Q: The target is heat shock protein 70 from Mesangiospermae, possibly just one domain of it.

Target sequence: MKPKLIALHPANVIELEAEEFAEEDTKVKKKIDACKILEAYVYNMKNQVNNKDNLADKLEADEKEKIETAVKEAVEWLDDNQSAKKEDYEEKLKEVKATRNPIITIVYHRSGGAPGGAADGGDEDDSNDEL

Starting minibinder: SRLEEQVRRERLERMERRISGFSDEQLEEVLTLYREKILPRGFKFAPTEEDMKELVRKLKERNRAARNQ

Here is the predicted structure of the unmutated complex.
């Protein structure tokens, strides 16, 4: 960092701000990207449990409730943690996956373990045939 | 996104702290230099031109109010 100047002039402020923007932008981008990854995961999970062509008809009531609770908690966490660190977003994503992944495994095994399962993009149009 | 907006707001607040004691003429010079030196560099999370215009407008009104006391 350049030493602080005693005289606060427009040019000095602009030079300082430009240097700070350049220095900060990489860390800011990484934090924003981690936040976006978490948001996308949670949004996709919400859509999957409510979509008849995906998981809506394949989940038992307690499984659906666990996923919906995890979605609600993650959304509330995102609303409450708007200045969280990159690592905090990554840790929260691991927590949400730890709730969802066992349930997806159970659903996959109930569906016979077929390659490309009901959640696979190629099978979504045929998901109602997987019972 | 909300996080992008929060970063811009924090940077705008930092700018405000640094220029809040400037005269009207200095505030206009800040806006001119921001347009000339910052905006062309395309910083992804910098305050927008509109953010800076509103900040300068706000601080000039604050200066006007202080003179009228």
């Amino acid at each position: 960092m350049k030493p602080k100047l005693i005289a606060l002039h427009p040019a000095n402020v602009i030079e300082l701000e430009a240097e700070e923007f350049a220095e900060e932008d990489t860390k800011v981008k990484k934090k924003i990207d981690a936040c976006k990854i978490l948001e996308a995961y949670v949004y996709n999970m919400k859509n999957q449990v409510n979509n008849k062509d995906n998981l809506a008809d394949k989940l038992e009531a307690d499984e659906k409730e666990k996923i919906e609770t995890a979605v609600k908690e993650a959304v509330e966490w995102l609303d409450d943690n708007q200045s969280a660190k990159k690592e905090d977003y990554e840790e929260k994503l691991k927590e949400v996956k730890a709730t969802r992944n066992p349930i997806i495994t159970i659903v996959y095994h109930r569906s016979g373990g077929a390659p490309g399962g009901a959640a696979d993009g190629g099978d979504e149009d045929d998901s109602n045939d997987e019972l | 996104s909300r996080l992008e907006e929060q970063v811009r707001r924090e940077r705008l607040e930092r700018m405000e702290r640094r220029i809040s004691g400037f005269s009207d003429e200095q505030l206009e010079e800040v806006l001119t230099l921001y347009r000339e030196k910052i905006l062309p560099r395309g910083f992804k999370f910098a305050p927008t031109e509109e953010d800076m215009k509103e900040l300068v407008r706000k601080l000039k009104e604050r200066n006007r109010a202080a003179r009228n006391q």

A: All structures and binding outcomes here are computational predictions, computed rather than measured.

Q: The binder's loop residue F43 lies against target A18, F21 and A22, and its F45 against target D25, V28, K29 and I32. What happens to binding with F43→R/F45→Y?

A: It probably improves, and this variant becomes the reference. R43 keeps target F21 and A22 and adds a salt bridge to D25, while Y45 still covers V28, K29 and I32. Arginine plausibly suits a spot where greasy surface borders an acid, though the credit may be shared.

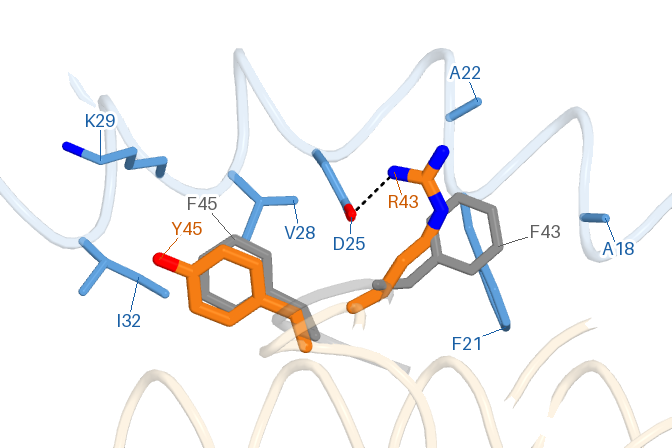
F43→R/F45→Y near target F21, D25 and I32, with old side chains gray, new ones orange and target residues blue. Dashes in these pictures mark polar contacts in a single prediction; the text goes by what most predictions agree on, which may be fewer bonds.

Q: In the first helix, binder L3 meets target I32, C35 and Y89, while Y45 covers V28, K29 and I32. How would L3→A/Y45→E fare?

A: Likely far worse than the reference. A3 finds no steady contact, and E45 touches only target F21. Both changes remove hydrophobic bulk from around target I32, the probable cost.

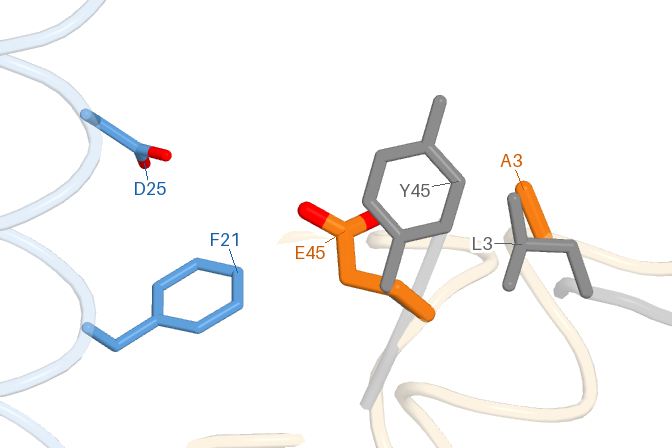
L3→A/Y45→E near target F21 and D25, with the old binder laid onto the new pose.

Q: Binder E10 grazes target S83, and R14 forms salt bridges with target E17, E20 and E24. Does E10→K/R14→K help, hurt or do neither?

A: It is predicted to hurt. K10 has no lasting partner, and K14 bridges only to target E20. Lysine keeps the charge, but its small tip may not span the acids as arginine's broad one does.

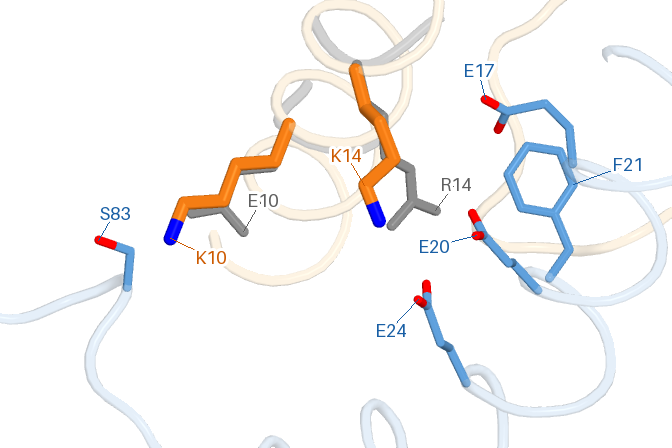
E10→K/R14→K with target E17, E20, E24 and S83.

Q: Binder R18 lies along target V13 and L16 and pairs with E17 and E20; R43 bridges to target D25. Which way, if any, would R18→N/R43→W move binding?

A: Sharply downward, in the model. N18 manages just a hydrogen bond to target E17. W43 spreads over target A18, F21, A22 and D25, but binder R11 also loses its bridge to D25. Extra packing apparently cannot replace the lost charge pairs.

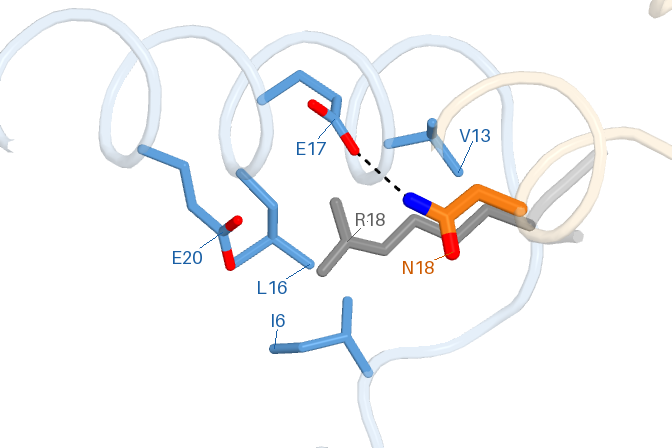
R18→N with target V13, L16, E17 and E20.

Q: In the second helix, binder L33 touches target P10, A11 and I14, and R43 spans F21, A22 and D25. What does L33→V/R43→V do to binding?

A: It probably deteriorates. V33 lets go of target P10, and V43 retains only F21. Valine seems to lack the reach, and at 43 the charge too.

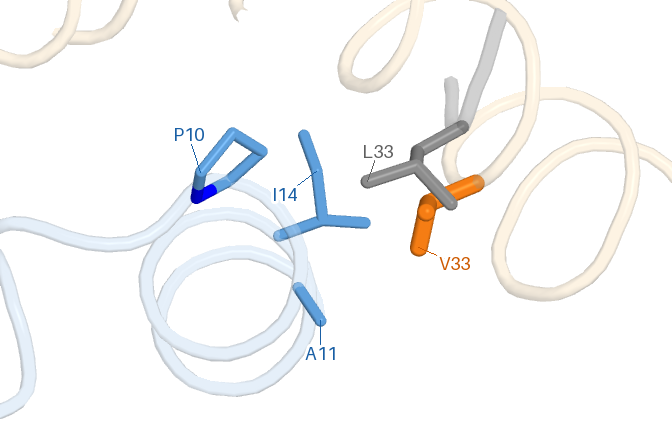
L33→V with target P10, A11 and I14.

Q: Binder E4 rests on target I32 and pairs with K36, and Y45 also meets I32. Were the binder to carry E4→M/Y45→E, how would it compare?

A: It would likely fall far below the reference. M4 merely brushes target I32 and cannot pair with K36. E45 stays on V28 and I32 but loses K29. An acid beside those hydrophobic residues and target D25 is probably a poor replacement for a ring.

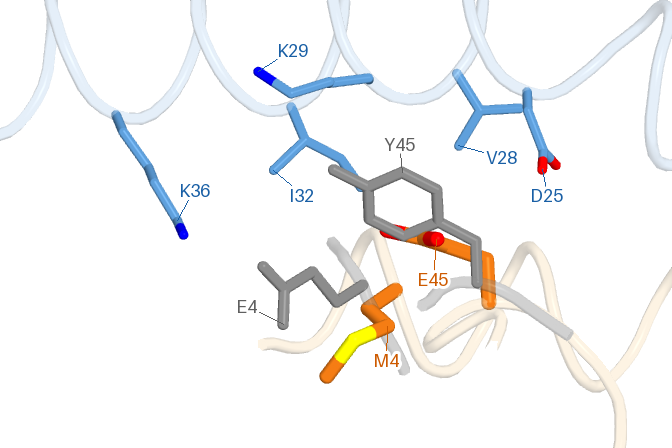
E4→M/Y45→E with target D25, V28, I32 and K36.

Q: Binder R2 pairs with target D79, while R11 leans on target F21 and bridges to E24 and D25. How does R2→P/R11→F rate?

A: It is expected to hurt badly. The model cannot place this binder with confidence, so there are no new contacts to describe. Neither replacement can form a salt bridge, which may be the reason.

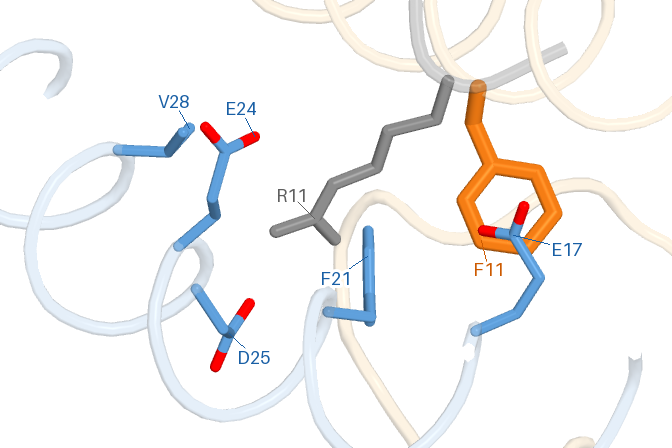
R11→F with target F21, E24 and D25.

Q: Binder I38 sits against target I14, A18 and F21, and R43 against F21, A22 and D25. In what direction would I38→W/R43→W push binding?

A: Downward, by prediction. W38 hydrogen-bonds to the backbone of target I14 and touches E17 and F21, but binder Y34 loses I14, and W43 holds only F21. The large rings may crowd this patch, and the bridge from 43 to D25 is gone.

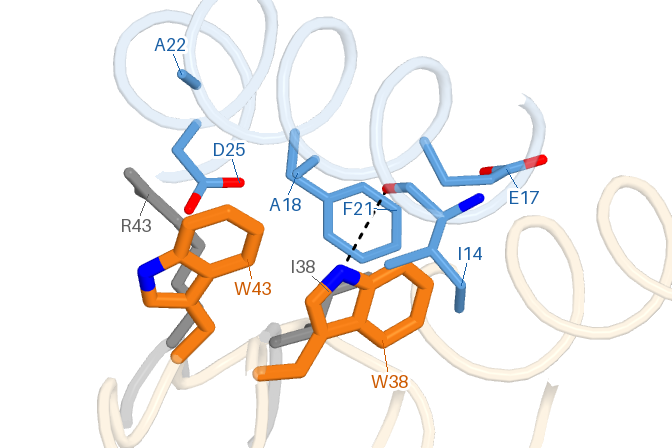
I38→W/R43→W with target I14, E17, F21 and D25.

Q: Binder Y34 contacts target I14, and Y45 contacts V28, K29 and I32. What becomes of binding with Y34→T/Y45→V?

A: It probably weakens. T34 hardly reaches target I14, and V45 only skims V28 and I32. These short side chains presumably leave hydrophobic surface uncovered.

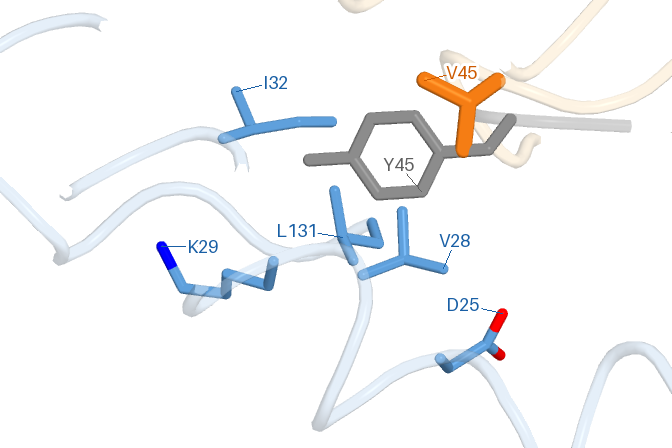
Y45→V with target V28, K29 and I32.

Q: Binder R18 engages target V13, L16, E17 and E20, and Y34 lies on I14. How would R18→K/Y34→F stand against the reference?

A: Likely on par, so the reference stays. K18 preserves the bridges to target E17 and E20 and the packing against V13 and L16, while F34 touches I14 only lightly. A long, positive side chain seems enough at 18, and the hydroxyl at 34 looks dispensable.

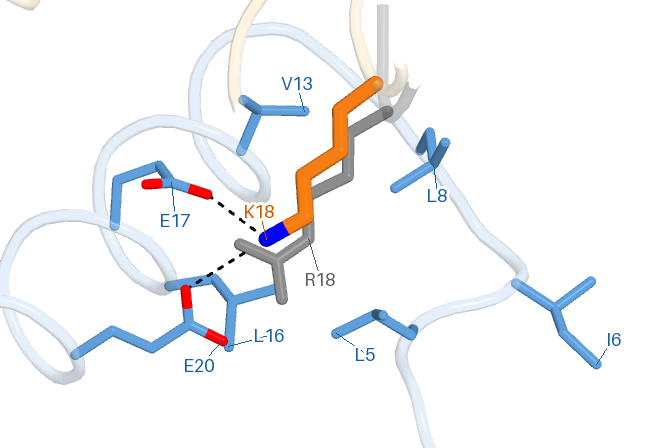
R18→K with target V13, L16, E17 and E20.

Q: Binder R43 pairs with target D25, and both it and binder A46 touch target F21. Is R43→H/A46→P helpful, harmful or neutral?

A: Harmful, the model suggests. H43 keeps target F21 and A22 but trades the D25 salt bridge for a hydrogen bond, and P46 still meets F21. Farther off, binder E4 loses target I32 and K36. Mostly uncharged histidine may be the weaker partner, or proline may reshape the loop.

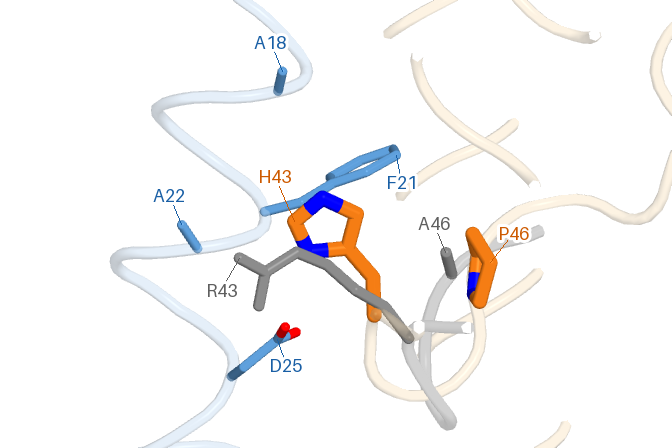
R43→H/A46→P with target F21, A22 and D25.

Q: Binder R14 bridges target E17, E20 and E24, and I19 is just within reach of target V13. Where would R14→I/I19→V take binding?

A: Probably downward. V19 settles against target V13, but I14 on the binder only grazes target E17. Leaving that acidic cluster without its partner is the likely penalty.

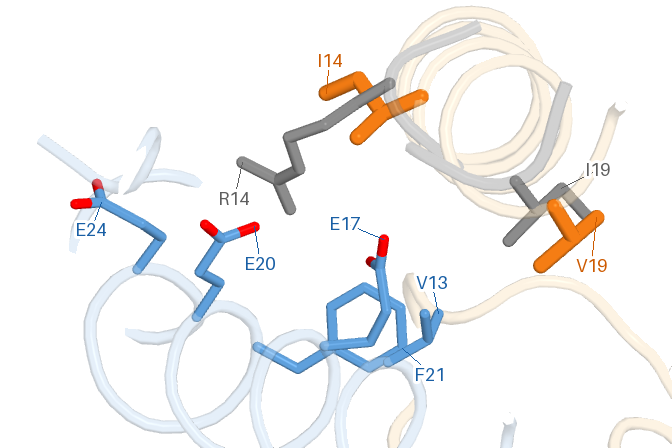
R14→I/I19→V with target V13, E17, E20 and E24.

Q: Binder Y45 covers target V28, K29 and I32, and A46 meets F21. What happens with Y45→F/A46→N?

A: Binding probably deteriorates. F45 keeps those partners and adds target D25, and N46 still touches F21, so the new residues' own contacts don't explain it. Binder R43 does slip off target F21 and A22, perhaps reflecting a shifted loop.

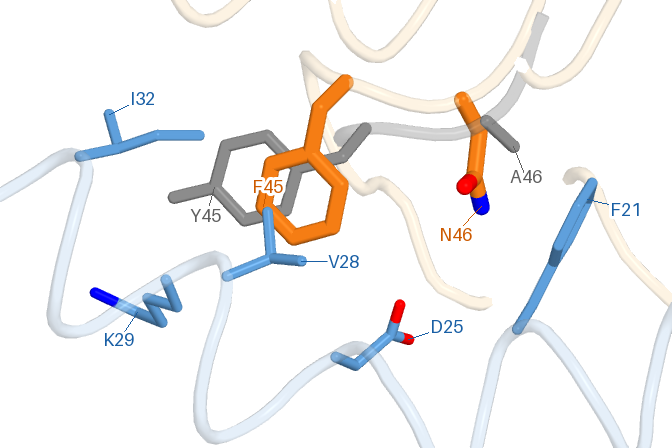
Y45→F/A46→N with target F21, D25, V28 and I32.

Q: Binder E10 skims target S83, and Q26 rests on target P10. How would the binder fare with E10→V/Q26→L?

A: Likely level with the reference, which is retained. V10 makes no stable contact, and L26 takes over at target P10. Both positions look tolerant, hinting that R14→K was the costlier half of E10→K/R14→K.

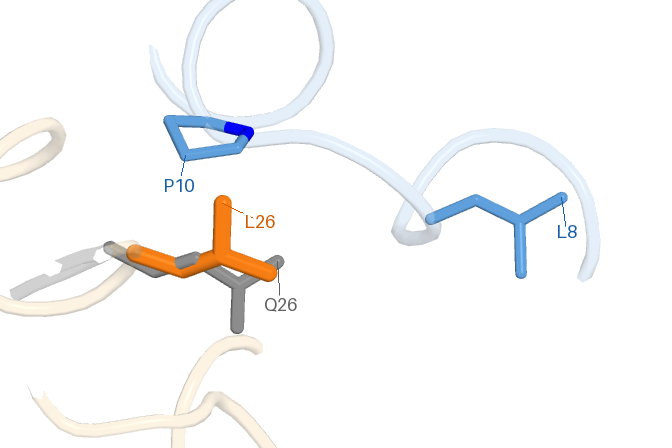
Q26→L with target L8 and P10.

Q: Binder L3 touches target I32, C35 and Y89, and binder K44 lies near target K36. How would you rate L3→V/K44→P?

A: It is predicted to help, and becomes the new reference. V3 keeps target I32 and C35, gives up Y89 and gains K31 and Q82. P44 faintly touches target D25, and binder Y45 now reaches it too, although binder E4 loses its bridge to K36. Removing the repulsion between lysines, stiffening the loop or a snugger fit at 3 could each contribute.

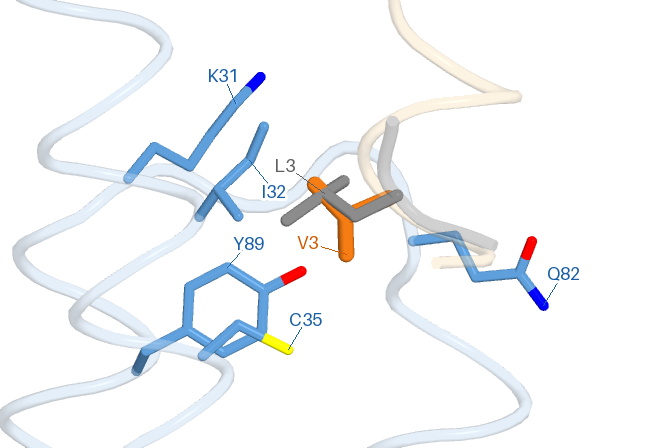
L3→V with target K31, I32, C35, Q82 and Y89.

Q: Binder E4 now contacts only target I32, while R14 still bridges E17, E20 and E24. Which way would E4→Q/R14→I shift binding?

A: Steeply downward, as modelled. Q4 keeps target I32, but the isoleucine at 14 has no steady partner. Binder R11 picks up target E17 and E20, while binder Q6 loses its hydrogen bond to S83. Again, the acidic cluster appears to need arginine at 14.

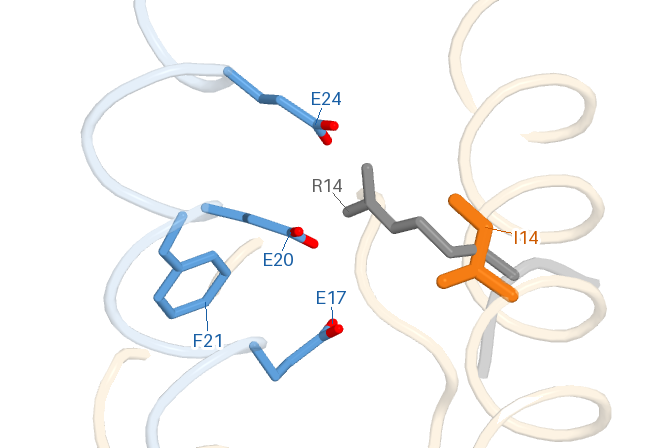
R14→I with target E17, E20 and E24.

Q: Binder V3 sits among target K31, I32, C35 and Q82, and R43 pairs with D25. What follows from restoring the starting residues with V3→L/R43→F?

A: Binding probably declines. L3 swaps target Q82 for Y89, and F43 covers A18, F21 and A22 without a salt bridge. Since P44 remains, at least one of V3 and R43 seems to matter in its own right.

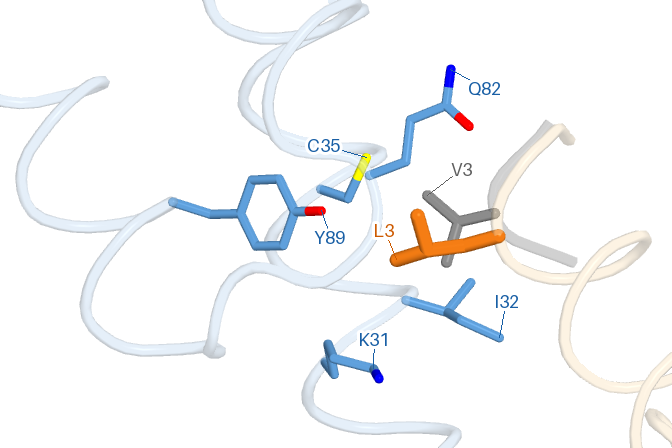
V3→L with target K31, I32, C35, Q82 and Y89.

Q: Binder Y34 lies against target I14, and R43 against F21, A22 and D25. How would Y34→G/R43→W compare?

A: Likely far worse than the reference. G34 scarcely meets target I14. W43 covers target A18, F21 and A22, but both it and binder R11 lack a bridge to D25, and binder V3 comes off K31 and I32. Glycine may also loosen the second helix.

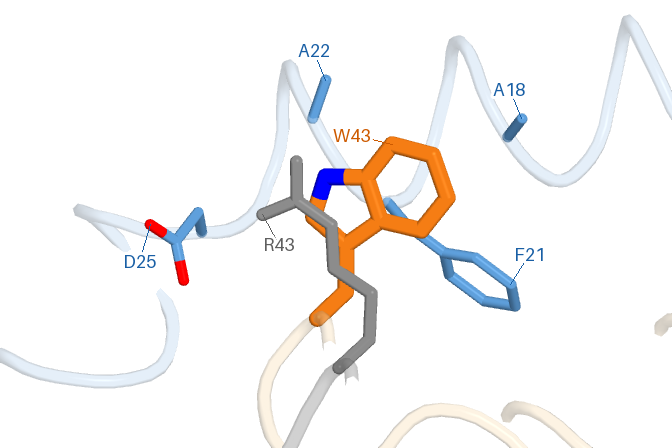
R43→W with target A18, F21, A22 and D25.

Q: Binder R11 touches target F21 and bridges E24 and D25, while Y45 covers D25, V28, K29 and I32. Does R11→K/Y45→R help, hurt or leave things level?

A: It is predicted to hurt greatly. K11 keeps the bridge to target D25 but not to E24. R45 pairs with D25 and touches V28, yet abandons K29 and I32, and binder R2 loses target D79. The new charge pair seems poor compensation for the ring.

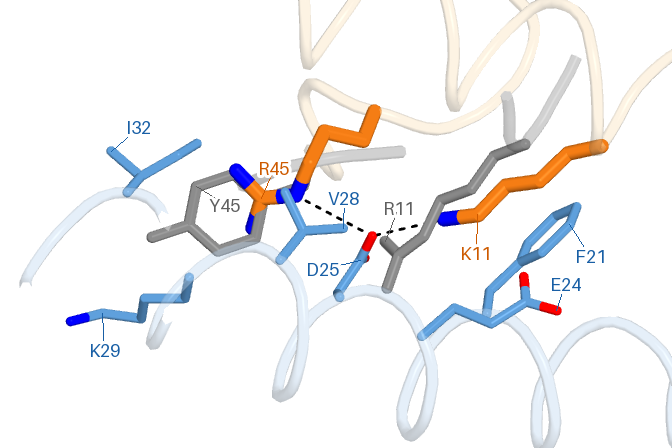
R11→K/Y45→R with target F21, E24, D25, V28 and I32.

Q: Which design is best overall?

A: The one carrying L3→V/F43→R/K44→P/F45→Y, which has a confidently modelled interface and is predicted to bind far better than the start.

Final sequence: SRVEEQVRRERLERMERRISGFSDEQLEEVLTLYREKILPRGRPYAPTEEDMKELVRKLKERNRAARNQ

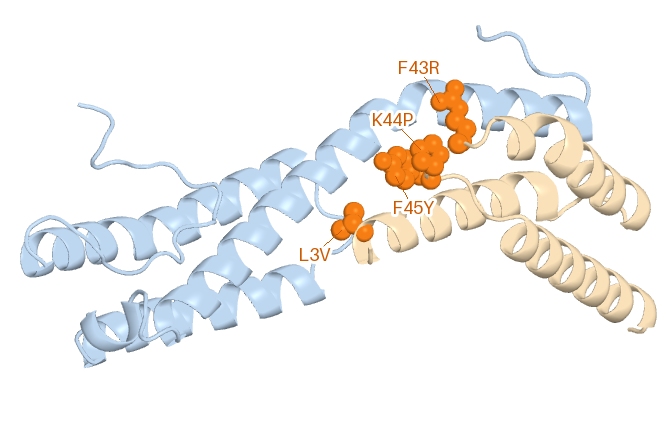
The final complex, with the target pale blue, the binder pale orange and side chains that differ from the start as orange spheres.

Q: What does this target want from a binder?

A: Changes came in pairs, so the roles of single positions are inferences. The predictions favor long, positive side chains facing target E17, E20, E24 and D25: arginine at binder 11, 14 and 43, and arginine or lysine at 18. Binder R2 adds a bridge to target D79.

They also favor hydrophobic cover on either side. Binder V3 and an aromatic ring at 45, preferably tyrosine, flank target I32. Binder L33, I38 and a ring at 34 surround target I14, with the untested F22 against P10 and V13. Proline is favored at 44, where lysine sat near target K36, and binder positions 10 and 26 appear flexible in what they accept.

The predictions argue against stripping charge from the binder's arginines, putting charged or small residues at 45, shrinking 3 to alanine, shortening 33 or 34, and placing tryptophan at 38 or 43.